A protein surface crowded with lysine and arginine poses a double problem: a binder must accommodate flexible, well-hydrated positive charges while finding enough nonpolar surface to bury. The target here was such a surface, on the H15 domain of Xenopus laevis histone H1C, and the binder was an antibody Fv. All structures were modeled, and all effects on binding are estimates that have not been tested experimentally.

Target sequence: SGPSASELIVKSVSASKERGGVSLAALKKALAAGGYNVERNNSRLKLALKALVTKGTLTQVKGSGASGSFKLNK

Starting Fv: VH: QVQLVQSGAEVKKPGASVKVSCKASGYTFTDYGMHWVRQAPGQGLEWVGWIVPYSGKTFYAQKFRGRVTMTRDTSISTAYMELSRLRSDDTAVYYCARDPDDFSFSWGGFAPWGRGTLVTVSS VL: QAVLTQPPSVSGAPGQRVTISCTGSSSNSGAFTDVHWYQQLPGTAPKLLIYENNKRPSGVPDRFSGSKSGTSASLAITGLQAEDEADYYCQSYASGLSAFVFGGGTQLTVL

Predicted structure:
């Protein structure tokens, strides 16, 4: 099977050079450009992102809730 | 339409374990996180933890780490919470509650909630 | 433990306006996310009342409203009715604790 939503998110965030992190909107756009069906999998994408932040793999670096941006947690 | 149906009340002795179930219907079970929240008699709400149903990954409040296990069976859209080494102060109503769908990316705002499962721990 | 502080009780007469505060504290909690509010009628499960600070789910009357400024959030109830007598909880996520947190709850009495 193909890569999980979590793997795709981490890959996309890792590839970003944005100083302020990657917004949810930018993340959706990047995944869609790579062929991931964002519309069909919106809830799954949000769930995976939330789990990655809770796990400590990502850090939410600005905003809160819907307006946050995300970076890899060093 | 969206429903969370919980197992019935339990009476346990100190030192035992309890496993509460929460059967989901009306939505795609694997797409939404499931939270467990308890409420001791006359007390407030206390978050216990949550599970990611598609992967089985779990996150527990520090207070319960080592005593709580959350699992799920995706084939029957059911989440479980097991609490071991029960003490009298574990007497509470245990609720399952789903991550929101219709909101933007959010930490909380749980809906819907199950009706709760009373767990009574007494000698 | 309780990192969101609510008054233990508030009261009001029918038709009046009441507010319930929810204040985040402690540097150990880190940042808090948006605040959500739940109503719990006696003997029932909590019901989502306000989400993301100030938004109402379908079916919640517009006499319930929420706001947030800094680390403090507020639930306002106007046109108070007898059936509003319930416990009210705020809820957020505390990044420093990696935990979802509830306020201690506020008992609303309608006089």
């Amino acid at each position: 099977s193909g890569p999980s939503a979590s793997e795709l998110i981490v890959k996309s965030v890792s590839a970003s050079k944005e100083r302020g992190g990657v917004s949810l909107a930018a993340l959706k756009k990047a995944l869609a450009a790579g062929g991931y069906n964002v519309e069909r999998n919106n809830s799954r994408l949000k769930l995976a992102l939330k789990a990655l932040v809770t796990k400590g793999t990502l850090t939410q670096v600005k905003g809160s809730g819907a307006s946050g941006s995300f970076k890899l947690n060093k | 339409q969206v429903q969370l149906v919980q197992s019935g009340a339990e009476v346990k002795k100190p030192g035992a374990s309890v496993k509460v179930s929460c059967k989901a219907s009306g939505y795609t079970f694997t797409d939404y996180g499931m939270h467990w929240v308890r409420q001791a008699p006359g007390q407030g709400l206390e978050w216990v933890g949550w599970i990611v149903p598609y992967s089985g990954k779990t996150f527990y409040a520090q207070k319960f780490r080592g005593r709580v296990t959350m699992t799920r069976d995706t084939s029957i859209s059911t989440a479980y919470m097991e609490l071991s080494r029960l003490r009298s102060d574990d007497t509470a109503v245990y609720y399952c509650a789903r991550d929101p769908d219709d909101f933007s990316f959010s930490w909380g705002g749980f809906a819907p909630w199950g009706r709760g499962t009373l767990v009574t721990v007494s000698s | 433990q309780a990192v969101l502080t609510q008054p233990p009780s508030v009261s009001g007469a029918p038709g009046q306006r009441v507010t319930i505060s929810c204040t985040g504290s402690s540097s150990n909690s880190g940042a808090f996310t948006d605040v959500h509010w739940y109503q719990q009628l006696p003997g029932t499960a909590p019901k989502l009342l306000i989400y993301e600070n100030n938004k109402r789910p379908s079916g919640v009357p517009d006499r319930f409203s929420g706001s947030k400024s800094g680390t403090s959030a507020s639930l306002a109830i106007t046109g108070l009715q007898a059936e509003d007598e319930a416990d009210y909880y705020c809820q957020s996520y505390a990044s420093g604790l990696s935990a979802f947190v509830f306020g201690g709850g506020t008992q609303l009495t309608v006089l």

Residues were numbered sequentially along each chain, not by an antibody convention. In the starting model, heavy-chain Thr30, Asp31 and Tyr32 of CDR-H1 made polar contacts with target Ser43 and Arg44. CDR-H2 lay along the target helix from Arg44 to Lys55, and CDR-H3 gathered around target Lys50. Light-chain Asp34 added a hydrogen bond to target Ser64. Each step made one change to the baseline, meaning the best design up to that point.

In step 1, heavy-chain Gly33 to Phe gave a predicted interface worse than that of the baseline. This CDR-H1 glycine had only grazed target Leu47, and the variant could not be placed on the target with confidence. There may have been too little room for a side chain, and glycine was retained.

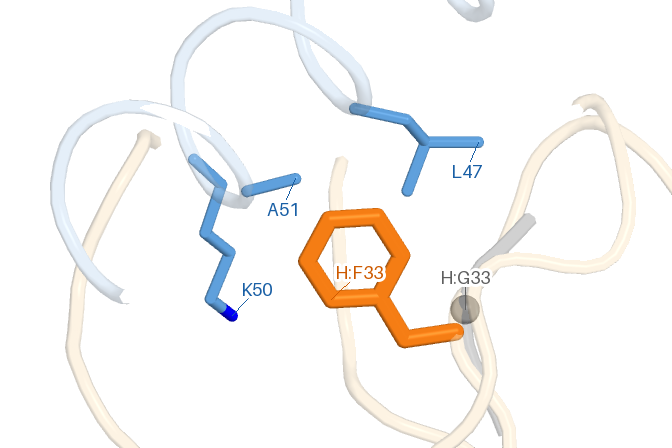
Heavy-chain Gly33 to Phe with target Leu47, Lys50 and Ala51, showing the old residue in gray, the new one in orange and target residues in blue. Here and below, any dashes link polar atoms that lie close in one sampled model; the description keeps to bonds found in a majority of the models.

In step 2, the affinity of the heavy-chain Trp50 to Asn variant was estimated to be lower than that of the baseline. The indole in CDR-H2 had rested against target Leu47, Lys50, Ala51 and Thr54, whereas the variant yielded no reliable binding geometry. A small polar amide probably could not cover the same stretch of helix, and the change was discarded.

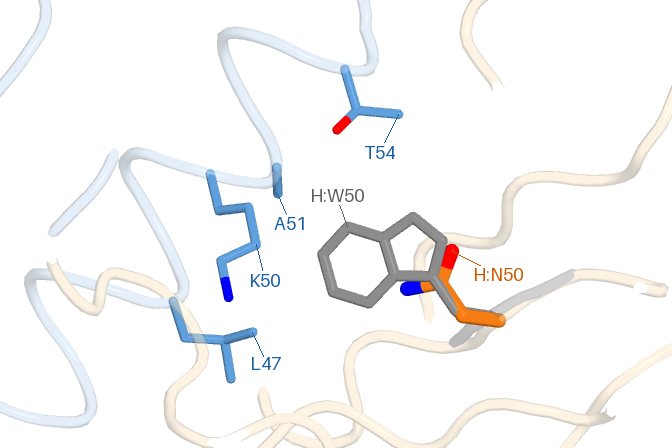
Heavy-chain Trp50 to Asn, overlaid on the earlier pose, with target Leu47, Lys50, Ala51 and Thr54.

With heavy-chain Asp99 to Thr in step 3, the Fv was predicted to bind less readily. This CDR-H3 aspartate had formed a salt bridge with target Lys50. The variant's position on the target was uncertain, so the loss of charge could not be separated from an effect on loop shape. Aspartate stayed.

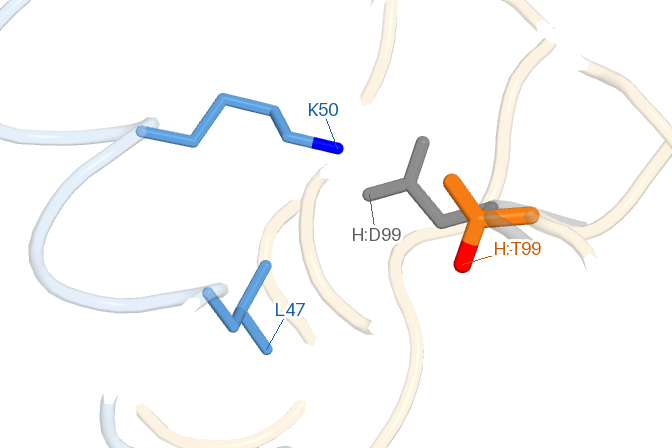
Heavy-chain Asp99 to Thr, overlaid on the earlier pose, with target Leu47 and Lys50.

The heavy-chain Phe103 to Thr variant of step 4 was computed to be a far stronger binder than the baseline. The phenylalanine in CDR-H3 had made no consistent contact with the target. After the change, the backbones of both Thr103 and neighboring heavy-chain Ser104 hydrogen-bonded to target Lys46. Because the new bonds came from the main chain, the smaller residue may have helped by letting the loop settle against the lysine. The change was carried forward.

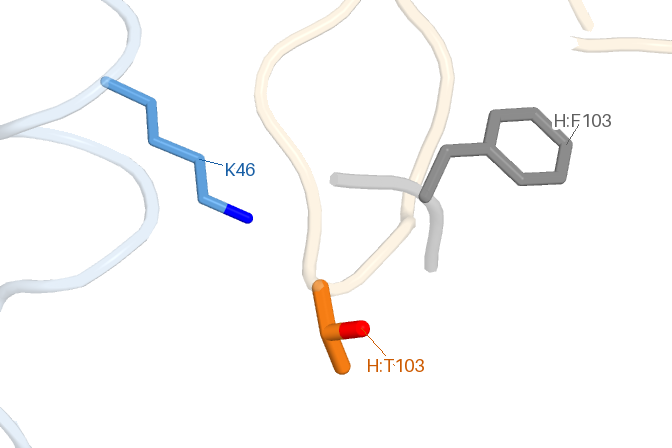
Heavy-chain Phe103 to Thr with target Lys46, the earlier binder overlaid on the new pose.

In step 5, heavy-chain Lys57 to Tyr was predicted to make the Fv a tighter binder than the baseline. This CDR-H2 lysine had no stable partner and, in the starting model, lay near the like charge of target Lys55. Tyrosine instead packed against target Thr54 and Lys55. Relief of repulsion and the fit of a ring against the lysine's methylene groups could both have contributed. Tyr57 joined the baseline.

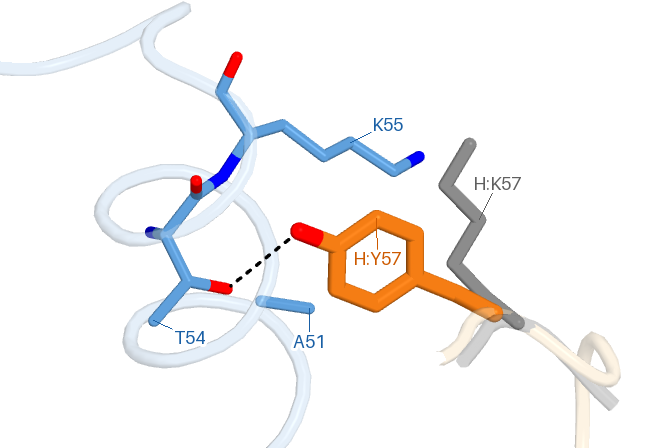
Heavy-chain Lys57 to Tyr with target Ala51, Thr54 and Lys55.

Step 6 changed heavy-chain Ser55 to Glu, and predicted binding improved over the baseline. The serine, also in CDR-H2, had not engaged the target consistently. Glutamate formed a salt bridge with target Lys55, and heavy-chain Val52 gained packing against target Ala51. The longer, acidic side chain apparently supplied both the reach and the charge to pair with the lysine. It was kept alongside Thr103 and Tyr57.

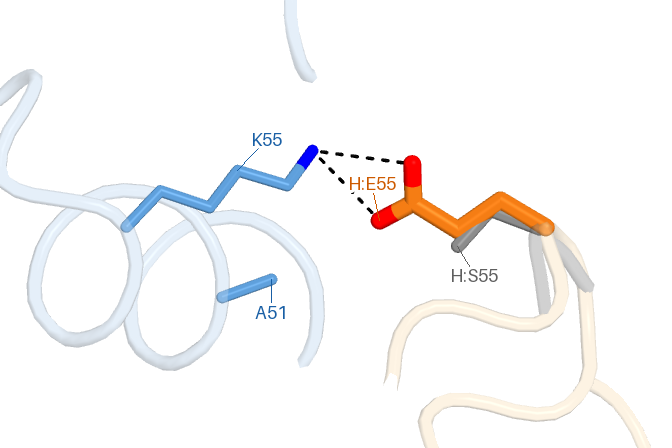
Heavy-chain Ser55 to Glu with target Ala51 and Lys55.

In step 7, the modeled interface for heavy-chain Trp107 to Arg was far worse than that of the baseline. This CDR-H3 tryptophan had packed against target Lys50 and Val53 and hydrogen-bonded to Gln60. Arginine merely brushed target Lys50, Val53 and Thr54, and CDR-H1 lost some contacts, although heavy-chain Glu55 gained bonds to target Ser6. Replacing a broad ring with a cation probably suited this basic patch poorly, and tryptophan was retained.

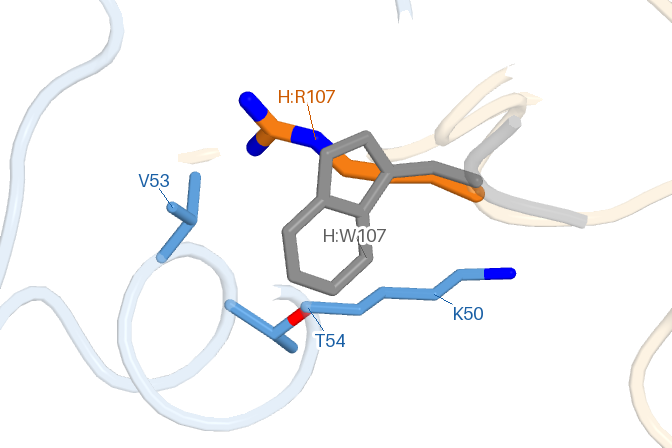
Heavy-chain Trp107 to Arg with target Lys50, Val53 and Thr54, the earlier binder overlaid on the new pose.

In step 8, the estimated affinity of the heavy-chain Asp102 to Ala variant fell far below that of the baseline. The CDR-H3 aspartate had held target Lys46 through a salt bridge and a backbone hydrogen bond, whereas alanine lay against target Ser43. Heavy-chain Thr103 picked up a backbone bond to the lysine, but CDR-H1 contacts were again lost. A neutral hydrogen bond seemed a poor substitute for the charge pair, and the change was dropped.

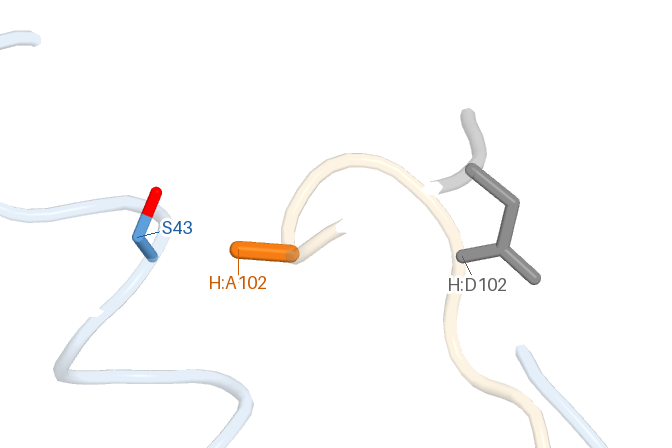
Heavy-chain Asp102 to Ala with target Ser43, the earlier binder overlaid on the new pose.

With heavy-chain Asp99 to Glu in step 9, the Fv was expected to bind less readily. In this baseline, Asp99 made only marginal contact with target Leu47 and Lys50. Glutamate formed a salt bridge with that lysine, but heavy-chain Val52 and Tyr57 lost their packing against target Ala51 and Thr54, respectively. The added ion pair may have come at the expense of the fit of CDR-H2. The baseline stood.

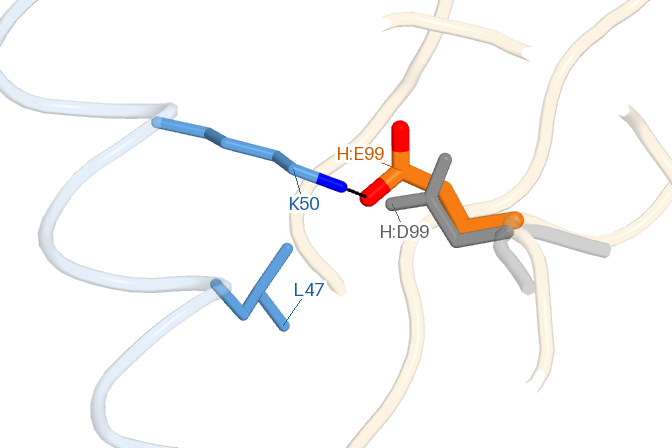
Heavy-chain Asp99 to Glu with target Leu47 and Lys50.

The heavy-chain Asp31 to Glu variant of step 10 was predicted to be a much weaker binder than the baseline. Aspartate had both packed against target Arg44 and formed a salt bridge with it. Glutamate lay against target Ser43 instead, while heavy-chain Thr30 lost its backbone bond to the arginine and Tyr32 lost its hold on the serine. With charge preserved, the extra methylene was the likely cause, and aspartate was kept.

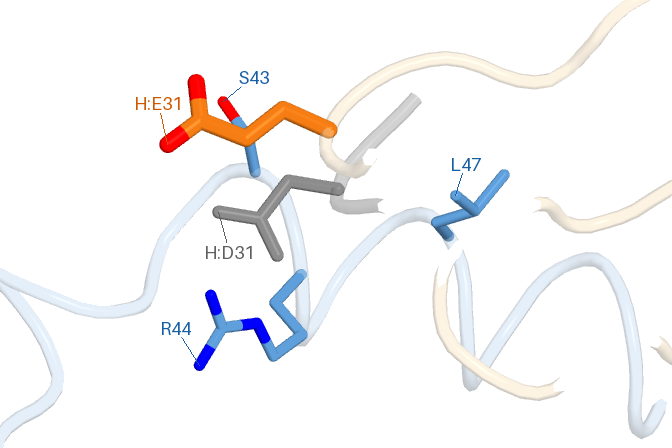
Heavy-chain Asp31 to Glu with target Ser43, Arg44 and Leu47.

In step 11, heavy-chain Phe105 to Trp made the Fv, by prediction, a far looser binder than the baseline. This CDR-H3 phenylalanine had nestled among target Lys46, Leu49, Lys50, Ser67 and Phe70. Tryptophan kept the contacts with Leu49, Lys50 and Phe70 and reached Ala66, but lost Lys46 and Ser67. The larger ring may have fitted the hollow less well, although the contacts did not fully explain so large a decline. The change was not adopted.

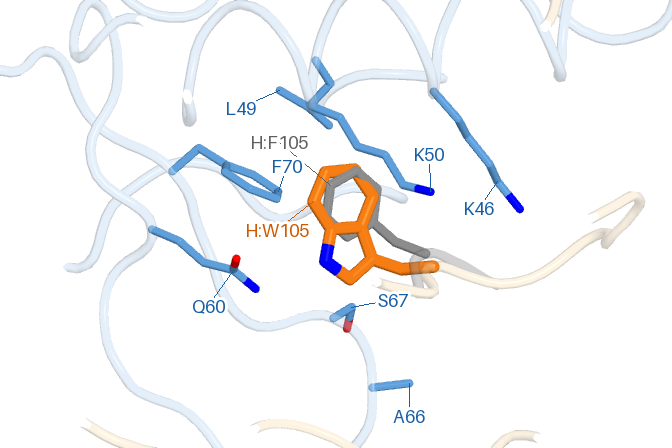
Heavy-chain Phe105 to Trp with target residues including Lys46, Leu49, Lys50 and Phe70.

Step 12 changed heavy-chain Asp31 to Gln, and computed binding deteriorated sharply against the baseline. The salt bridge with target Arg44 gave way to a hydrogen bond to its backbone, and heavy-chain Thr30 lost its bonds to the same arginine. Taken with the glutamate result, this suggested that the site favored a short side chain that placed its carboxylate precisely. Asp31 remained.

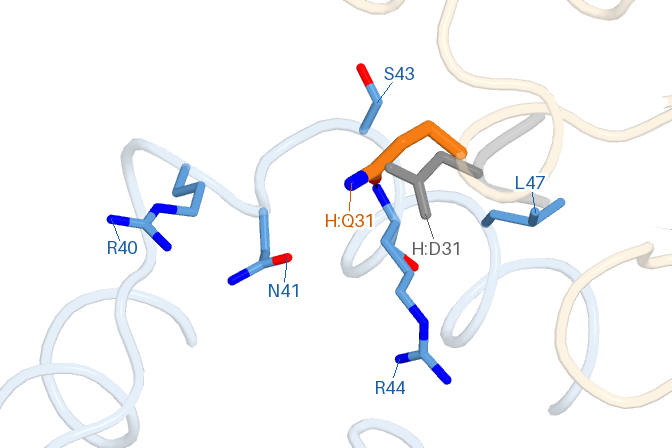
Heavy-chain Asp31 to Gln with target residues including Ser43, Arg44 and Leu47.

In step 13, heavy-chain Asp99 to Trp gave a poorer predicted interface than the baseline. Tryptophan packed against target Lys50, which aspartate had only skimmed. Contacts shifted elsewhere, however: heavy-chain Asp31 moved its packing from target Arg44 to Ser43, and heavy-chain Tyr54 lost a hydrogen bond to target Ser6. As with glutamate, closer contact here seemed to unsettle the other loops, and the change was set aside.

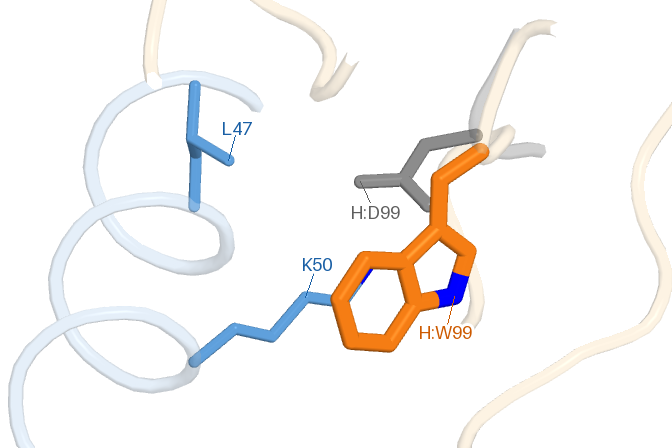
Heavy-chain Asp99 to Trp with target Leu47 and Lys50.

In step 14, the heavy-chain Gly33 to Ala variant had a lower estimated affinity than the baseline. Like glycine, alanine scarcely reached target Leu47. Despite some new contacts elsewhere, heavy-chain Thr30 lost its backbone bond to target Arg44, and heavy-chain Tyr32 its hydrogen bond to target Ser43. Even a methyl group appeared to disturb the seating of CDR-H1, so glycine stayed.

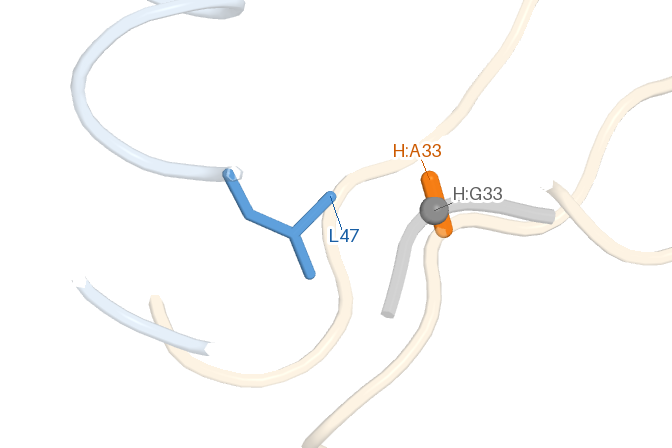
Heavy-chain Gly33 to Ala with target Leu47.

With heavy-chain Gly33 to Val in step 15, the Fv was predicted to bind far less readily. Glycine had lightly touched target Leu47, whereas valine gave no dependable model of the complex and was rejected. Since alanine and phenylalanine also fared poorly, the position probably depended on glycine's small size or backbone freedom.

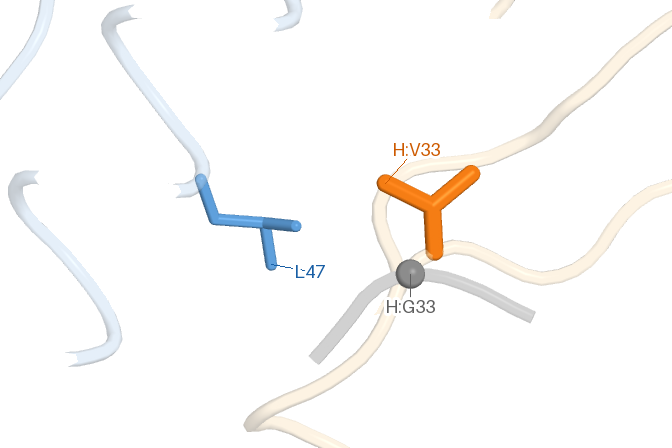
Heavy-chain Gly33 to Val with target Leu47.

The best design overall was that of step 6, which combined heavy-chain Phe103 to Thr, Lys57 to Tyr and Ser55 to Glu. It was predicted to bind far better than the starting Fv, and its interface was modeled with confidence.

Final Fv: VH: QVQLVQSGAEVKKPGASVKVSCKASGYTFTDYGMHWVRQAPGQGLEWVGWIVPYEGYTFYAQKFRGRVTMTRDTSISTAYMELSRLRSDDTAVYYCARDPDDTSFSWGGFAPWGRGTLVTVSS VL: QAVLTQPPSVSGAPGQRVTISCTGSSSNSGAFTDVHWYQQLPGTAPKLLIYENNKRPSGVPDRFSGSKSGTSASLAITGLQAEDEADYYCQSYASGLSAFVFGGGTQLTVL

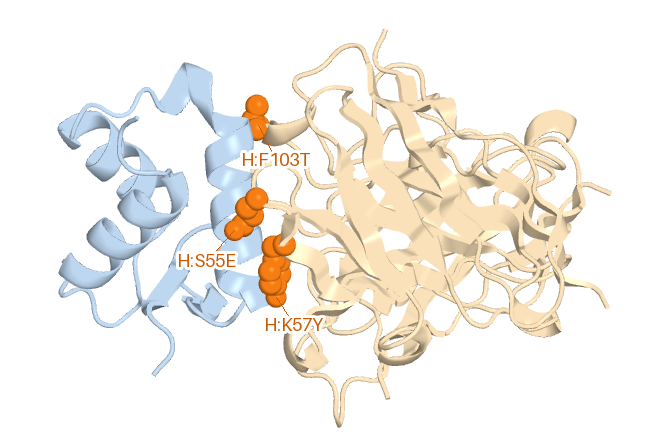
The final complex, with the target in pale blue, the binder in pale orange and heavy-chain Glu55, Tyr57 and Thr103 as orange spheres.

The predictions favored a heavy-chain interface with well-placed acids: Asp31 against target Arg44, Asp102 against target Lys46 and Glu55 against target Lys55. They also favored aromatic packing, with heavy-chain Trp50 over target Leu47, Tyr57 along target Thr54 and Lys55, Phe105 against target Leu49 and Phe70, and Trp107 on target Lys50 and Val53. In supporting heavy-chain positions they preferred glycine at 33, aspartate at 99 and threonine over phenylalanine at 103. None of these three made a firm target contact in the final model, so they probably acted through loop shape or fit.

The models disfavored cations beside the target's lysines, loss of the tryptophans or paired acids, any tested side chain at heavy-chain position 33, and larger residues at 31, 99 or 105. Complementary charge was predicted to help only where the side chain also fitted without displacing neighboring contacts.